User: How does a nanobody grip a helical surface that mixes oily side chains with arginines, glutamines and an aspartate? It has to cover the nonpolar parts without leaving polar groups stranded. The target is the 23S rRNA-specific endonuclease VapC20.

Target sequence: MNTKRLLLDTVFIQALLNRRDQYHFQSRAAFPMVREALEVWVTQAVLTEVGNALSGIDRSAAVQFIEQCYQTVNVRVVSVDRALLMRALRLYGSRQDKTWGLTDCISFAVMQEQGLLEALTADEHFVQAGYRALLLNP

Starting nanobody: QVQLVESGGGLVQAGGSLRLSCAASGIIFSKSYMAWYRQDPGKQRALVARIDTYGSTDYDDSVKGRFTISRDNAKNTVHLQMNSLKPEDTAVYYCNALDFSLFGDYWGQGTQVTVSS

Predicted structure:
Amino acid sequence: MNTKRLLLDTVFIQALLNRRDQYHFQSRAAFPMVREALEVWVTQAVLTEVGNALSGIDRSAAVQFIEQCYQTVNVRVVSVDRALLMRALRLYGSRQDKTWGLTDCISFAVMQEQGLLEALTADEHFVQAGYRALLLNP
Amino acid sequence: QVQLVESGGGLVQAGGSLRLSCAASGIIFSKSYMAWYRQDPGKQRALVARIDTYGSTDYDDSVKGRFTISRDNAKNTVHLQMNSLKPEDTAVYYCNALDFSLFGDYWGQGTQVTVSS
Repeated sequence: MNTKRLLLDTVFIQALLNRRDQYHFQSRAAFPMVREALEVWVTQAVLTEVGNALSGIDRSAAVQFIEQCYQTVNVRVVSVDRALLMRALRLYGSRQDKTWGLTDCISFAVMQEQGLLEALTADEHFVQAGYRALLLNP
Repeated sequence: QVQLVESGGGLVQAGGSLRLSCAASGIIFSKSYMAWYRQDPGKQRALVARIDTYGSTDYDDSVKGRFTISRDNAKNTVHLQMNSLKPEDTAVYYCNALDFSLFGDYWGQGTQVTVSS
């Protein structure tokens, strides 16, 4: 039984769906971890970024991936309500020493609240925030 | 169990045609991107053609106008019609499925295509 509880990040999903991404093959190899994990968390901010990033690359794949996230029992799509956004903004504004994007900070807020330690990403910002980035640490 | 079974490879003279077929089982075919990749010795697999769930296609520049990918969702098959074959097209061809419902990336065992001059 796989007991992993994972956060999905934009970098993973973009790498999976864009064949020209430097992490494309690593992301495809890691794709089954989404199904196999006990819980997979993804924010609507991440899903929105995926939709935007793939607009000129593979719009159909973005639609399919986003829709499947809502249809998969172990995948939890987190709505970005006002309380979550304000927590993320506080982190975002307080770390003047970092280049963390607001979407990353929303993900960090979710990870802290839910006790998640691992993210499916190659984004070093997750490592800087104290999380394991699974595409960097195979 | 997911299985992708290729057929239709073989030896053909330059200028000839082959039709590759891939029969898929154990996936939700209508929710899978289907593709053909090729592998040259010592190299990574490279995309030849891909067809999404809406029927939109993407081809490597070297095969545009000569190869056509198609899918039959009723029979769970994907095909690659290979026309005007060149010796450079000689490779092992792999069927690939990227299945969004299973969150899986699946591969066939490959079929050899050999184009003689």

Expert: All structures and binding effects here are computational predictions, with no experimental measurements behind them. Numbering runs sequentially along each chain, without an antibody scheme.

In the starting model, the binder's CDR3 residues L98, F100 and F103 lie against the target's helices around F31 and F65. The binder's Y37, N96 and D105 meet target R28, while its Y33 and R50 meet target D58. Each trial is compared with the template, the best design so far.

User: Imagine a version that differs from the start only by S101→L/L102→D/D105→Y. How would its affinity compare?

Expert: Predicted affinity is lower. In the template, binder S101 and L102 only graze target Q68 and R35, while D105 forms a salt bridge with target R28. The variant has no reliable pose. Losing that charge pair may matter, but the swaps cannot be separated.

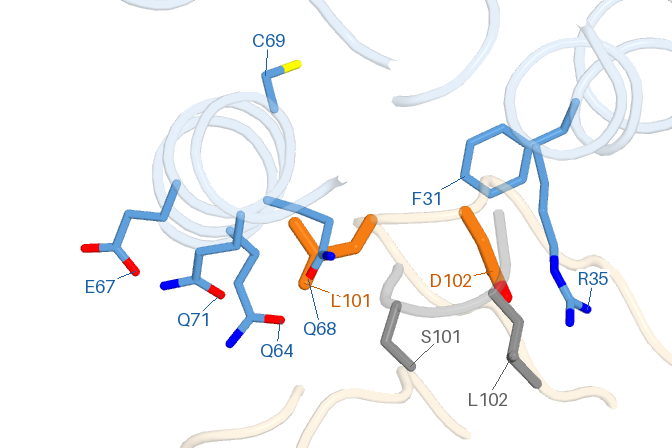
S101→L/L102→D laid onto the template's pose near target R35 and Q68, with old side chains gray, new ones orange and target residues blue. The close-ups each come from a single predicted structure, whose polar contacts are dashed; the description keeps to bonds found in a majority of the models.

User: Quick check on L98→S: gain, loss or wash?

Expert: A large predicted loss. Binder L98 rests against target F31, and with serine the model finds no convincing placement. A small polar side chain probably leaves that aromatic ring poorly covered.

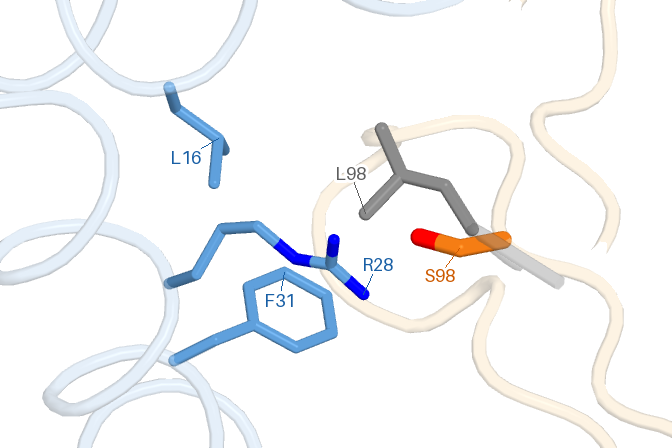
L98→S beside target L16, R28 and F31.

User: Does the T57→A variant hold the target more tightly?

Expert: Seemingly not; its predicted grip stays similar. Neither threonine nor alanine at this CDR2 position keeps a steady contact with the target, so there appears to be little to lose. The template keeps T57.

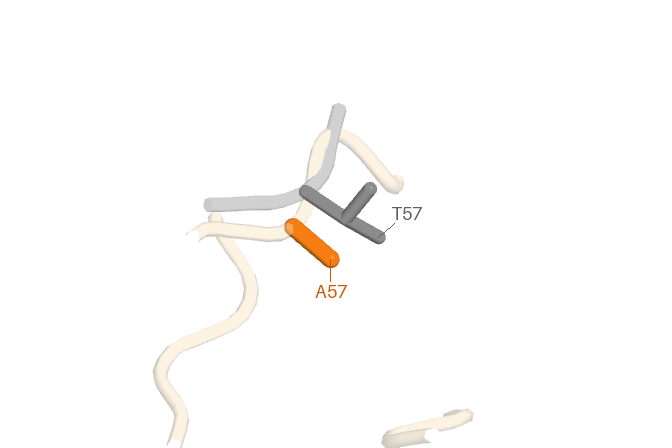
T57→A, with no target residue close enough to be drawn.

User: Is F103→V likely to hurt the interaction?

Expert: Yes, it is predicted to hurt badly. Binder F103 sits among target F31, V34, R35, F65, Q68 and T72, and the valine variant cannot be placed with confidence. Valine is nonpolar too, but probably too short to span that pocket.

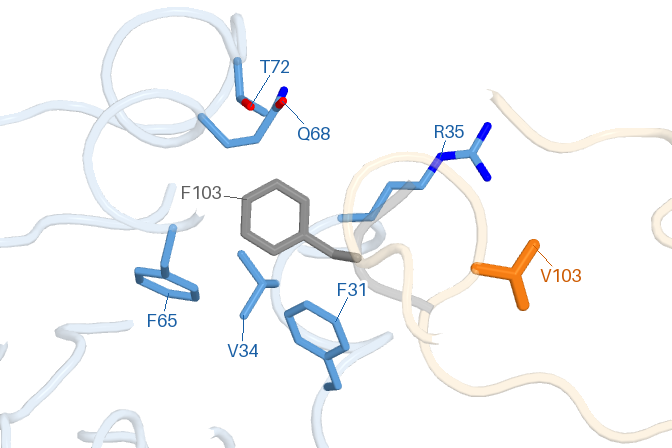
F103→V laid onto the template's pose among target F31, V34, F65 and T72.

User: Does F100→P/F103→L/Y106→D favor binding or disfavor it?

Expert: The prediction strongly disfavors it, and no dependable pose emerges. The swaps remove the F103 ring, the F100 ring that lies against target L17, Q64 and F65, and a tyrosine that brushes target R35. Lost packing is a plausible cause, and proline may also distort the loop.

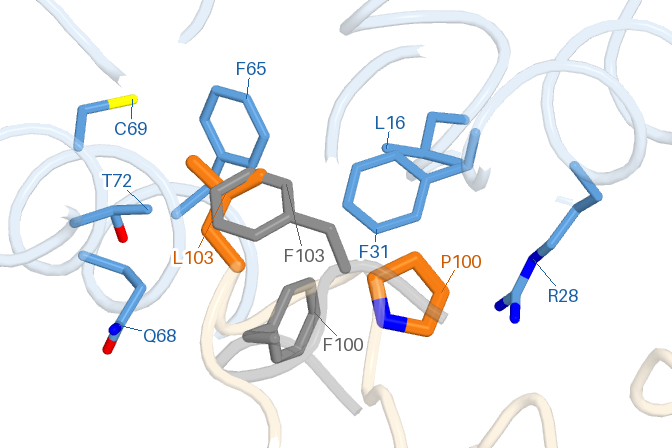
F100→P/F103→L near target L16, F31, F65 and T72.

User: How would affinity compare with only F100→Y?

Expert: It is predicted to be much lower, with no trustworthy pose. Tyrosine adds just a hydroxyl to the binder's ring. Near target L17 and F65, that group may have to shed water without finding a hydrogen-bond partner.

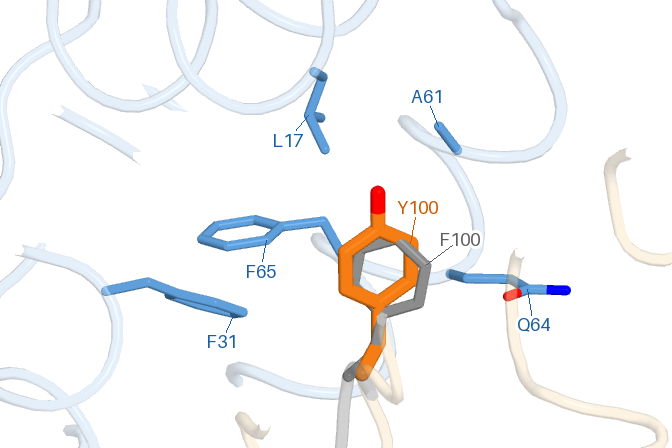
F100→Y beside target L17, F31, Q64 and F65.

User: Y33→L/L98→F/G104→R: gain, loss or wash?

Expert: A large computed loss. Binder Y33 hydrogen-bonds to target D58 and the backbone of target A61, which leucine's side chain cannot do. The other swaps add bulk beside target F31. Without a settled pose for the variant, no single swap can be blamed.

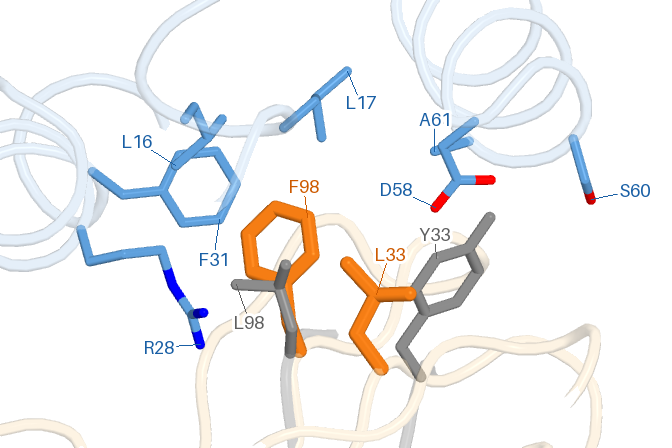
Y33→L/L98→F near target F31, D58 and A61.

User: Does D99→Y/F100→Y/G104→Y hold on more tightly?

Expert: Seemingly not; its predicted grip loosens, and its placement is uncertain. Binder D99 and G104 only skim target F31 in the template. Adding rings there does not fully make up for F100→Y, which is unfavorable alone.

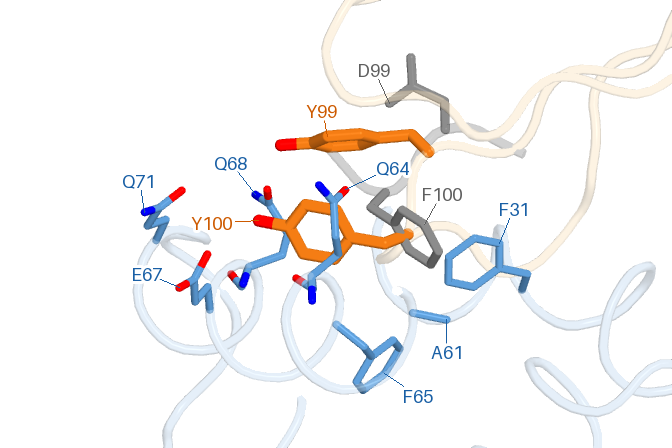
D99→Y/F100→Y laid onto the template's pose near target F31, F65 and Q68.

User: Is F103→W likely to hurt?

Expert: No, it is predicted to help. Tryptophan keeps the phenylalanine's neighbors and adds a hydrogen bond to target T72. Its broad ring and NH group seem to suit a nonpolar pocket with a polar rim. Elsewhere, binder F100 gains contact with target L16, and binder D105 loses its packing against target R28. W103 joins the template.

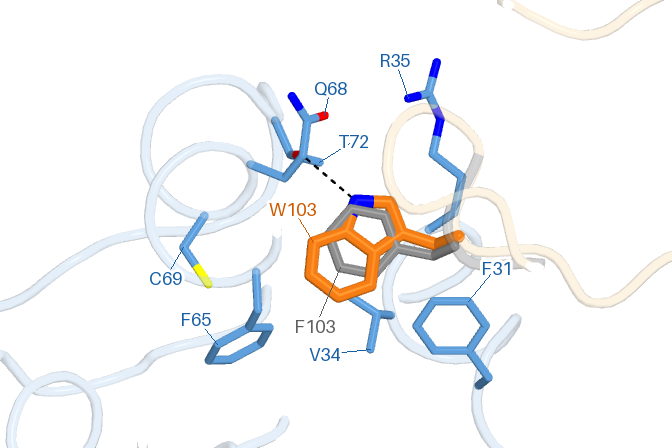
F103→W among target F31, V34, F65 and T72.

User: Does W103→L favor binding or disfavor it?

Expert: It strongly disfavors predicted binding, leaving no clear pose. Leucine offers neither the flat ring nor a donor for target T72. Together with the valine result, this suggests that the pocket needs aromatic size and shape as well as nonpolar character.

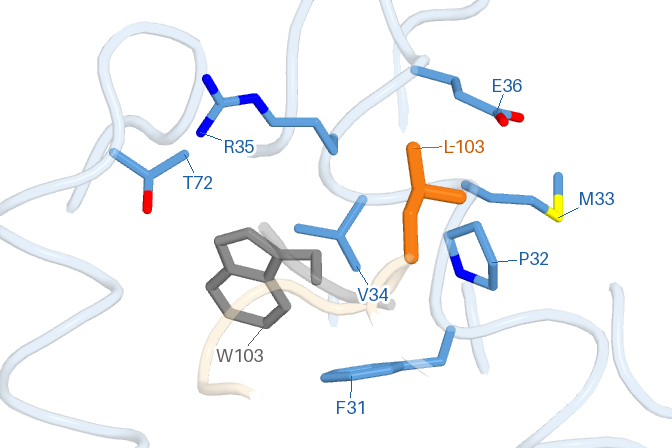
W103→L laid onto the template's pose near target F31, V34, R35 and T72.

User: Imagine the template with F100→W. How would its affinity compare?

Expert: Predicted affinity is higher. In this template, binder F100 touches target L16, F31, F65 and Q68. Tryptophan gives up Q68, keeps the rest and reaches target L17, A61 and Q64. It probably covers more nonpolar surface without presenting a hydroxyl as tyrosine does. W100 is carried forward.

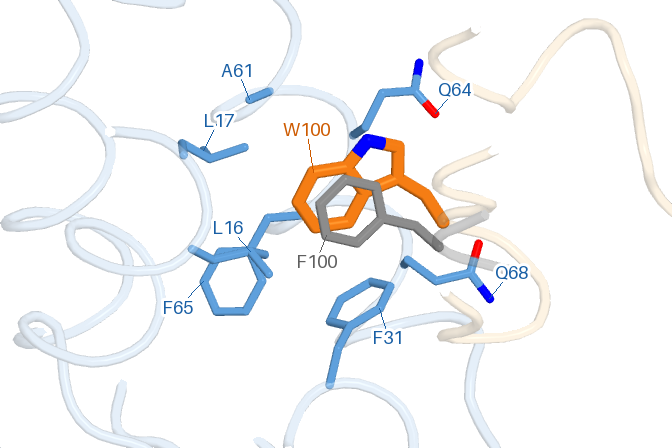
F100→W among target L16, L17, F31, A61 and F65.

User: And W100→Y: gain, loss or wash?

Expert: A predicted loss. Tyrosine still meets target L17, F31, Q64 and F65, but exchanges target L16 and A61 for Q68. Binder Y33 also loses packing against target D58 and S60. Tyrosine has now trailed both other rings here, consistent with a site that dislikes its hydroxyl.

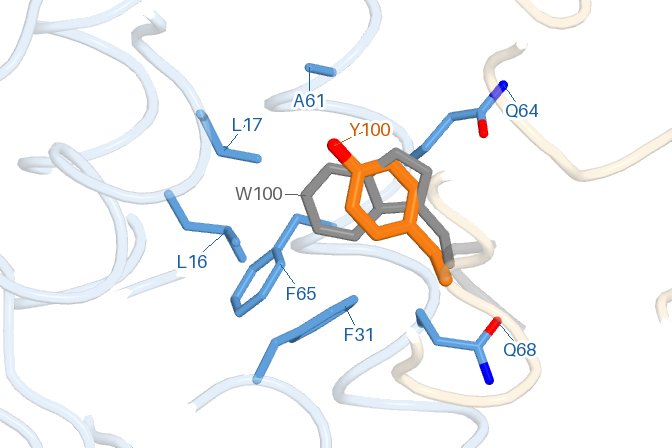
W100→Y beside target L16, F31, F65 and Q68.

User: Does Y33→R/R50→Q/Y54→H hold the target more tightly?

Expert: Seemingly yes, according to the prediction, though the contacts do not explain it. Binder position 33 loses its hydrogen bonds to target D58 and A61, and the new arginine lies near the like charge of target R28. Binder Q50 drops the arginine's faint contacts with target L17 and D58, while H54 rests on target S60 as tyrosine did. The swaps enter the template together, with no individual credit.

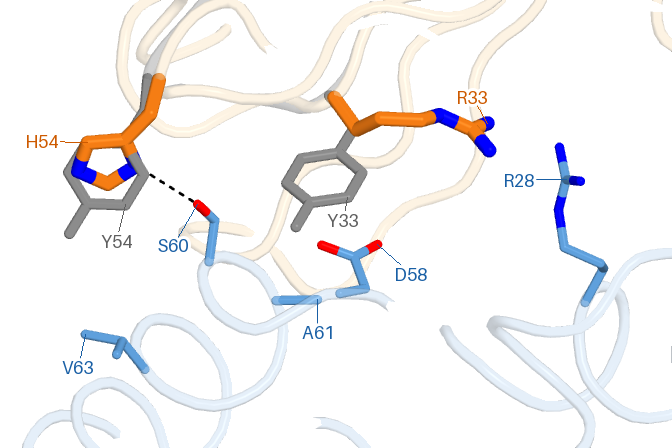
Y33→R/Y54→H near target R28, D58, S60 and A61.

User: Is S101→A/G104→A/D105→A likely to hurt?

Expert: Yes, severely, in the prediction. Binder A105 touches target R28 but cannot keep the salt bridge. A101 still grazes target Q68, and A104 brushes target F31, P32 and R35. New contacts, including a salt bridge from binder R33 to target D58, do not compensate. The missing charge or the loss of glycine's flexibility could be responsible.

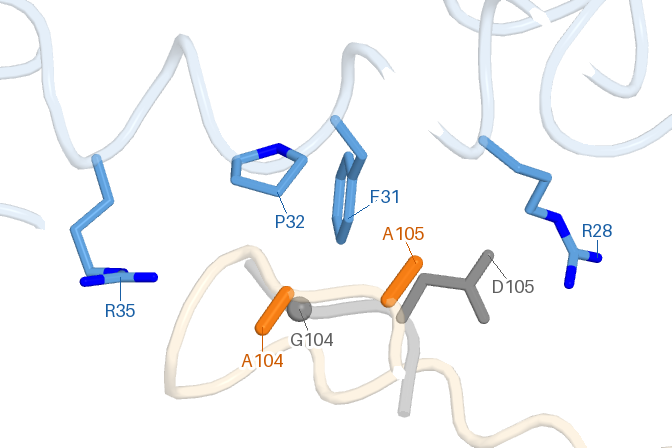
G104→A/D105→A near target R28, F31, P32 and R35.

User: Does L98→F alone favor binding or disfavor it?

Expert: The model disfavors it. Phenylalanine contacts target L16 and F31 just as leucine does, but binder W100 loses target L16, and gains such as a hydrogen bond from binder T53 to target Q64 do not offset the swap. The larger ring may crowd the neighboring tryptophan.

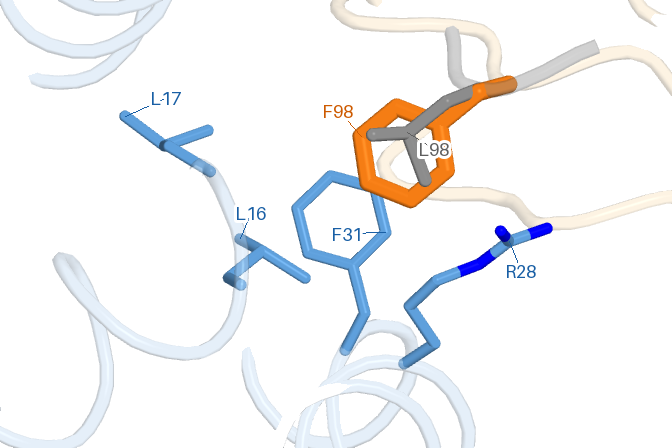
L98→F beside target L16, L17 and F31.

User: How would affinity compare with W100→F/W103→F/G104→Q?

Expert: It is expected to be much lower. Binder position 100 loses target I13, L16 and F31, while position 103 loses target R35 and the hydrogen bond to target T72. Binder Q104 settles against target P32 and R35. Undoing both favorable tryptophan swaps probably explains much of the drop, though glutamine's share is unknown.

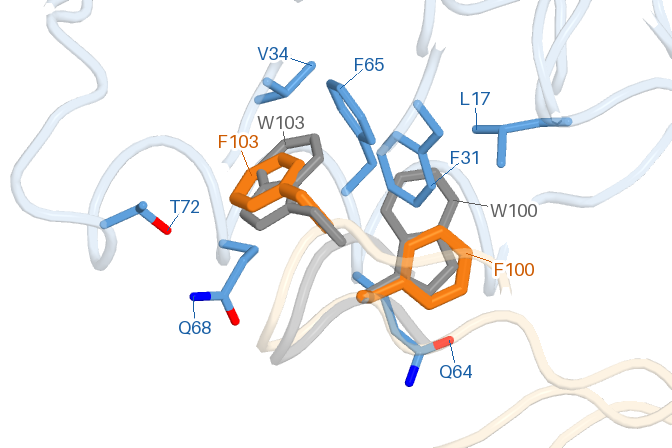
W100→F/W103→F among target L17, F31, F65 and T72.

User: R33→G/L98→I/L102→A: gain, loss or wash?

Expert: A large predicted loss. Binder position 98 leaves target L16 and F31 for target R19, which also hydrogen-bonds to the backbone of binder G33. Binder position 102 shifts from grazing target R35 to grazing Q68. The nanobody seems to sit differently, and any of the swaps could contribute.

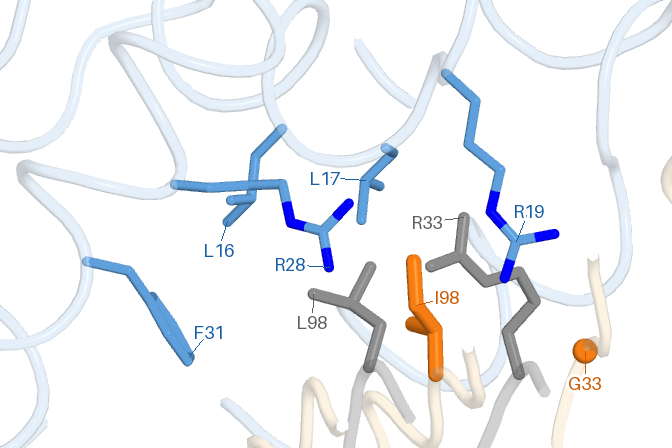
R33→G/L98→I near target L16, R19, R28 and F31.

User: Does L102→V hold on more tightly?

Expert: Seemingly not; the predicted grip loosens. Both side chains make only glancing contact with target R35, and the variant even gains a salt bridge from binder D58 to target R19 and a backbone hydrogen bond from binder S101 to target Q68. The contacts leave the loss unexplained, though valine's branching near the backbone might affect the loop's shape.

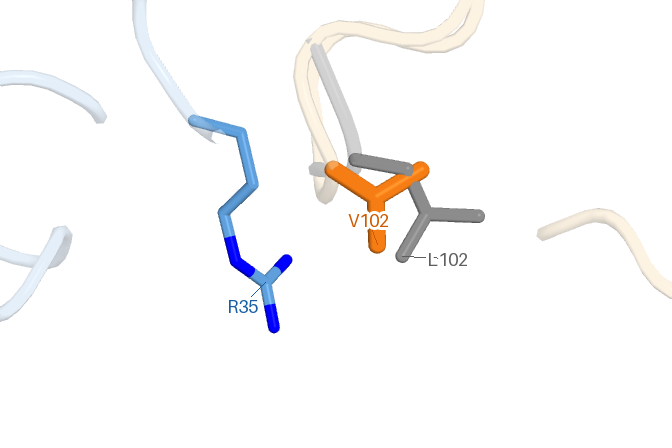
L102→V beside target R35.

User: Which design comes out best overall?

Expert: The one carrying Y33→R/R50→Q/Y54→H/F100→W/F103→W. It is predicted to bind far better than the start, with moderate confidence in the modelled interface.

Final nanobody: QVQLVESGGGLVQAGGSLRLSCAASGIIFSKSRMAWYRQDPGKQRALVAQIDTHGSTDYDDSVKGRFTISRDNAKNTVHLQMNSLKPEDTAVYYCNALDWSLWGDYWGQGTQVTVSS

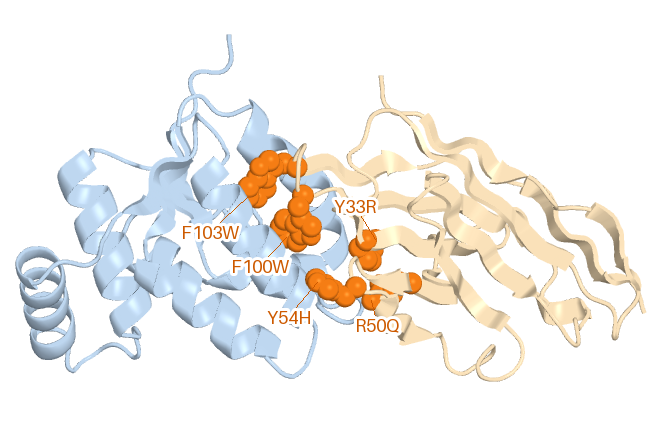
The whole final complex, with the target pale blue, the binder pale orange and side chains that differ from the start as orange spheres.

User: What does this target want from a binder?

Expert: The predictions favor a nonpolar CDR3 core around target F31 and F65. Tryptophan does best among the residues tried at binder positions 100 and 103: W100 covers target I13, L16 and L17, while W103 fills the pocket by target V34 and hydrogen-bonds to target T72. Beside them, binder position 98 favors leucine's intermediate size over serine or phenylalanine.

Around that core, the best model keeps binder Y37, N96 and D105 as polar partners for target R28, although no trial isolates their value. Binder R33, Q50 and H54 are favored only as a set, and position 57 tolerates alanine. The predictions argue against tyrosine at binder position 100, valine or leucine at 103, and valine at 102, even though that position scarcely meets the target.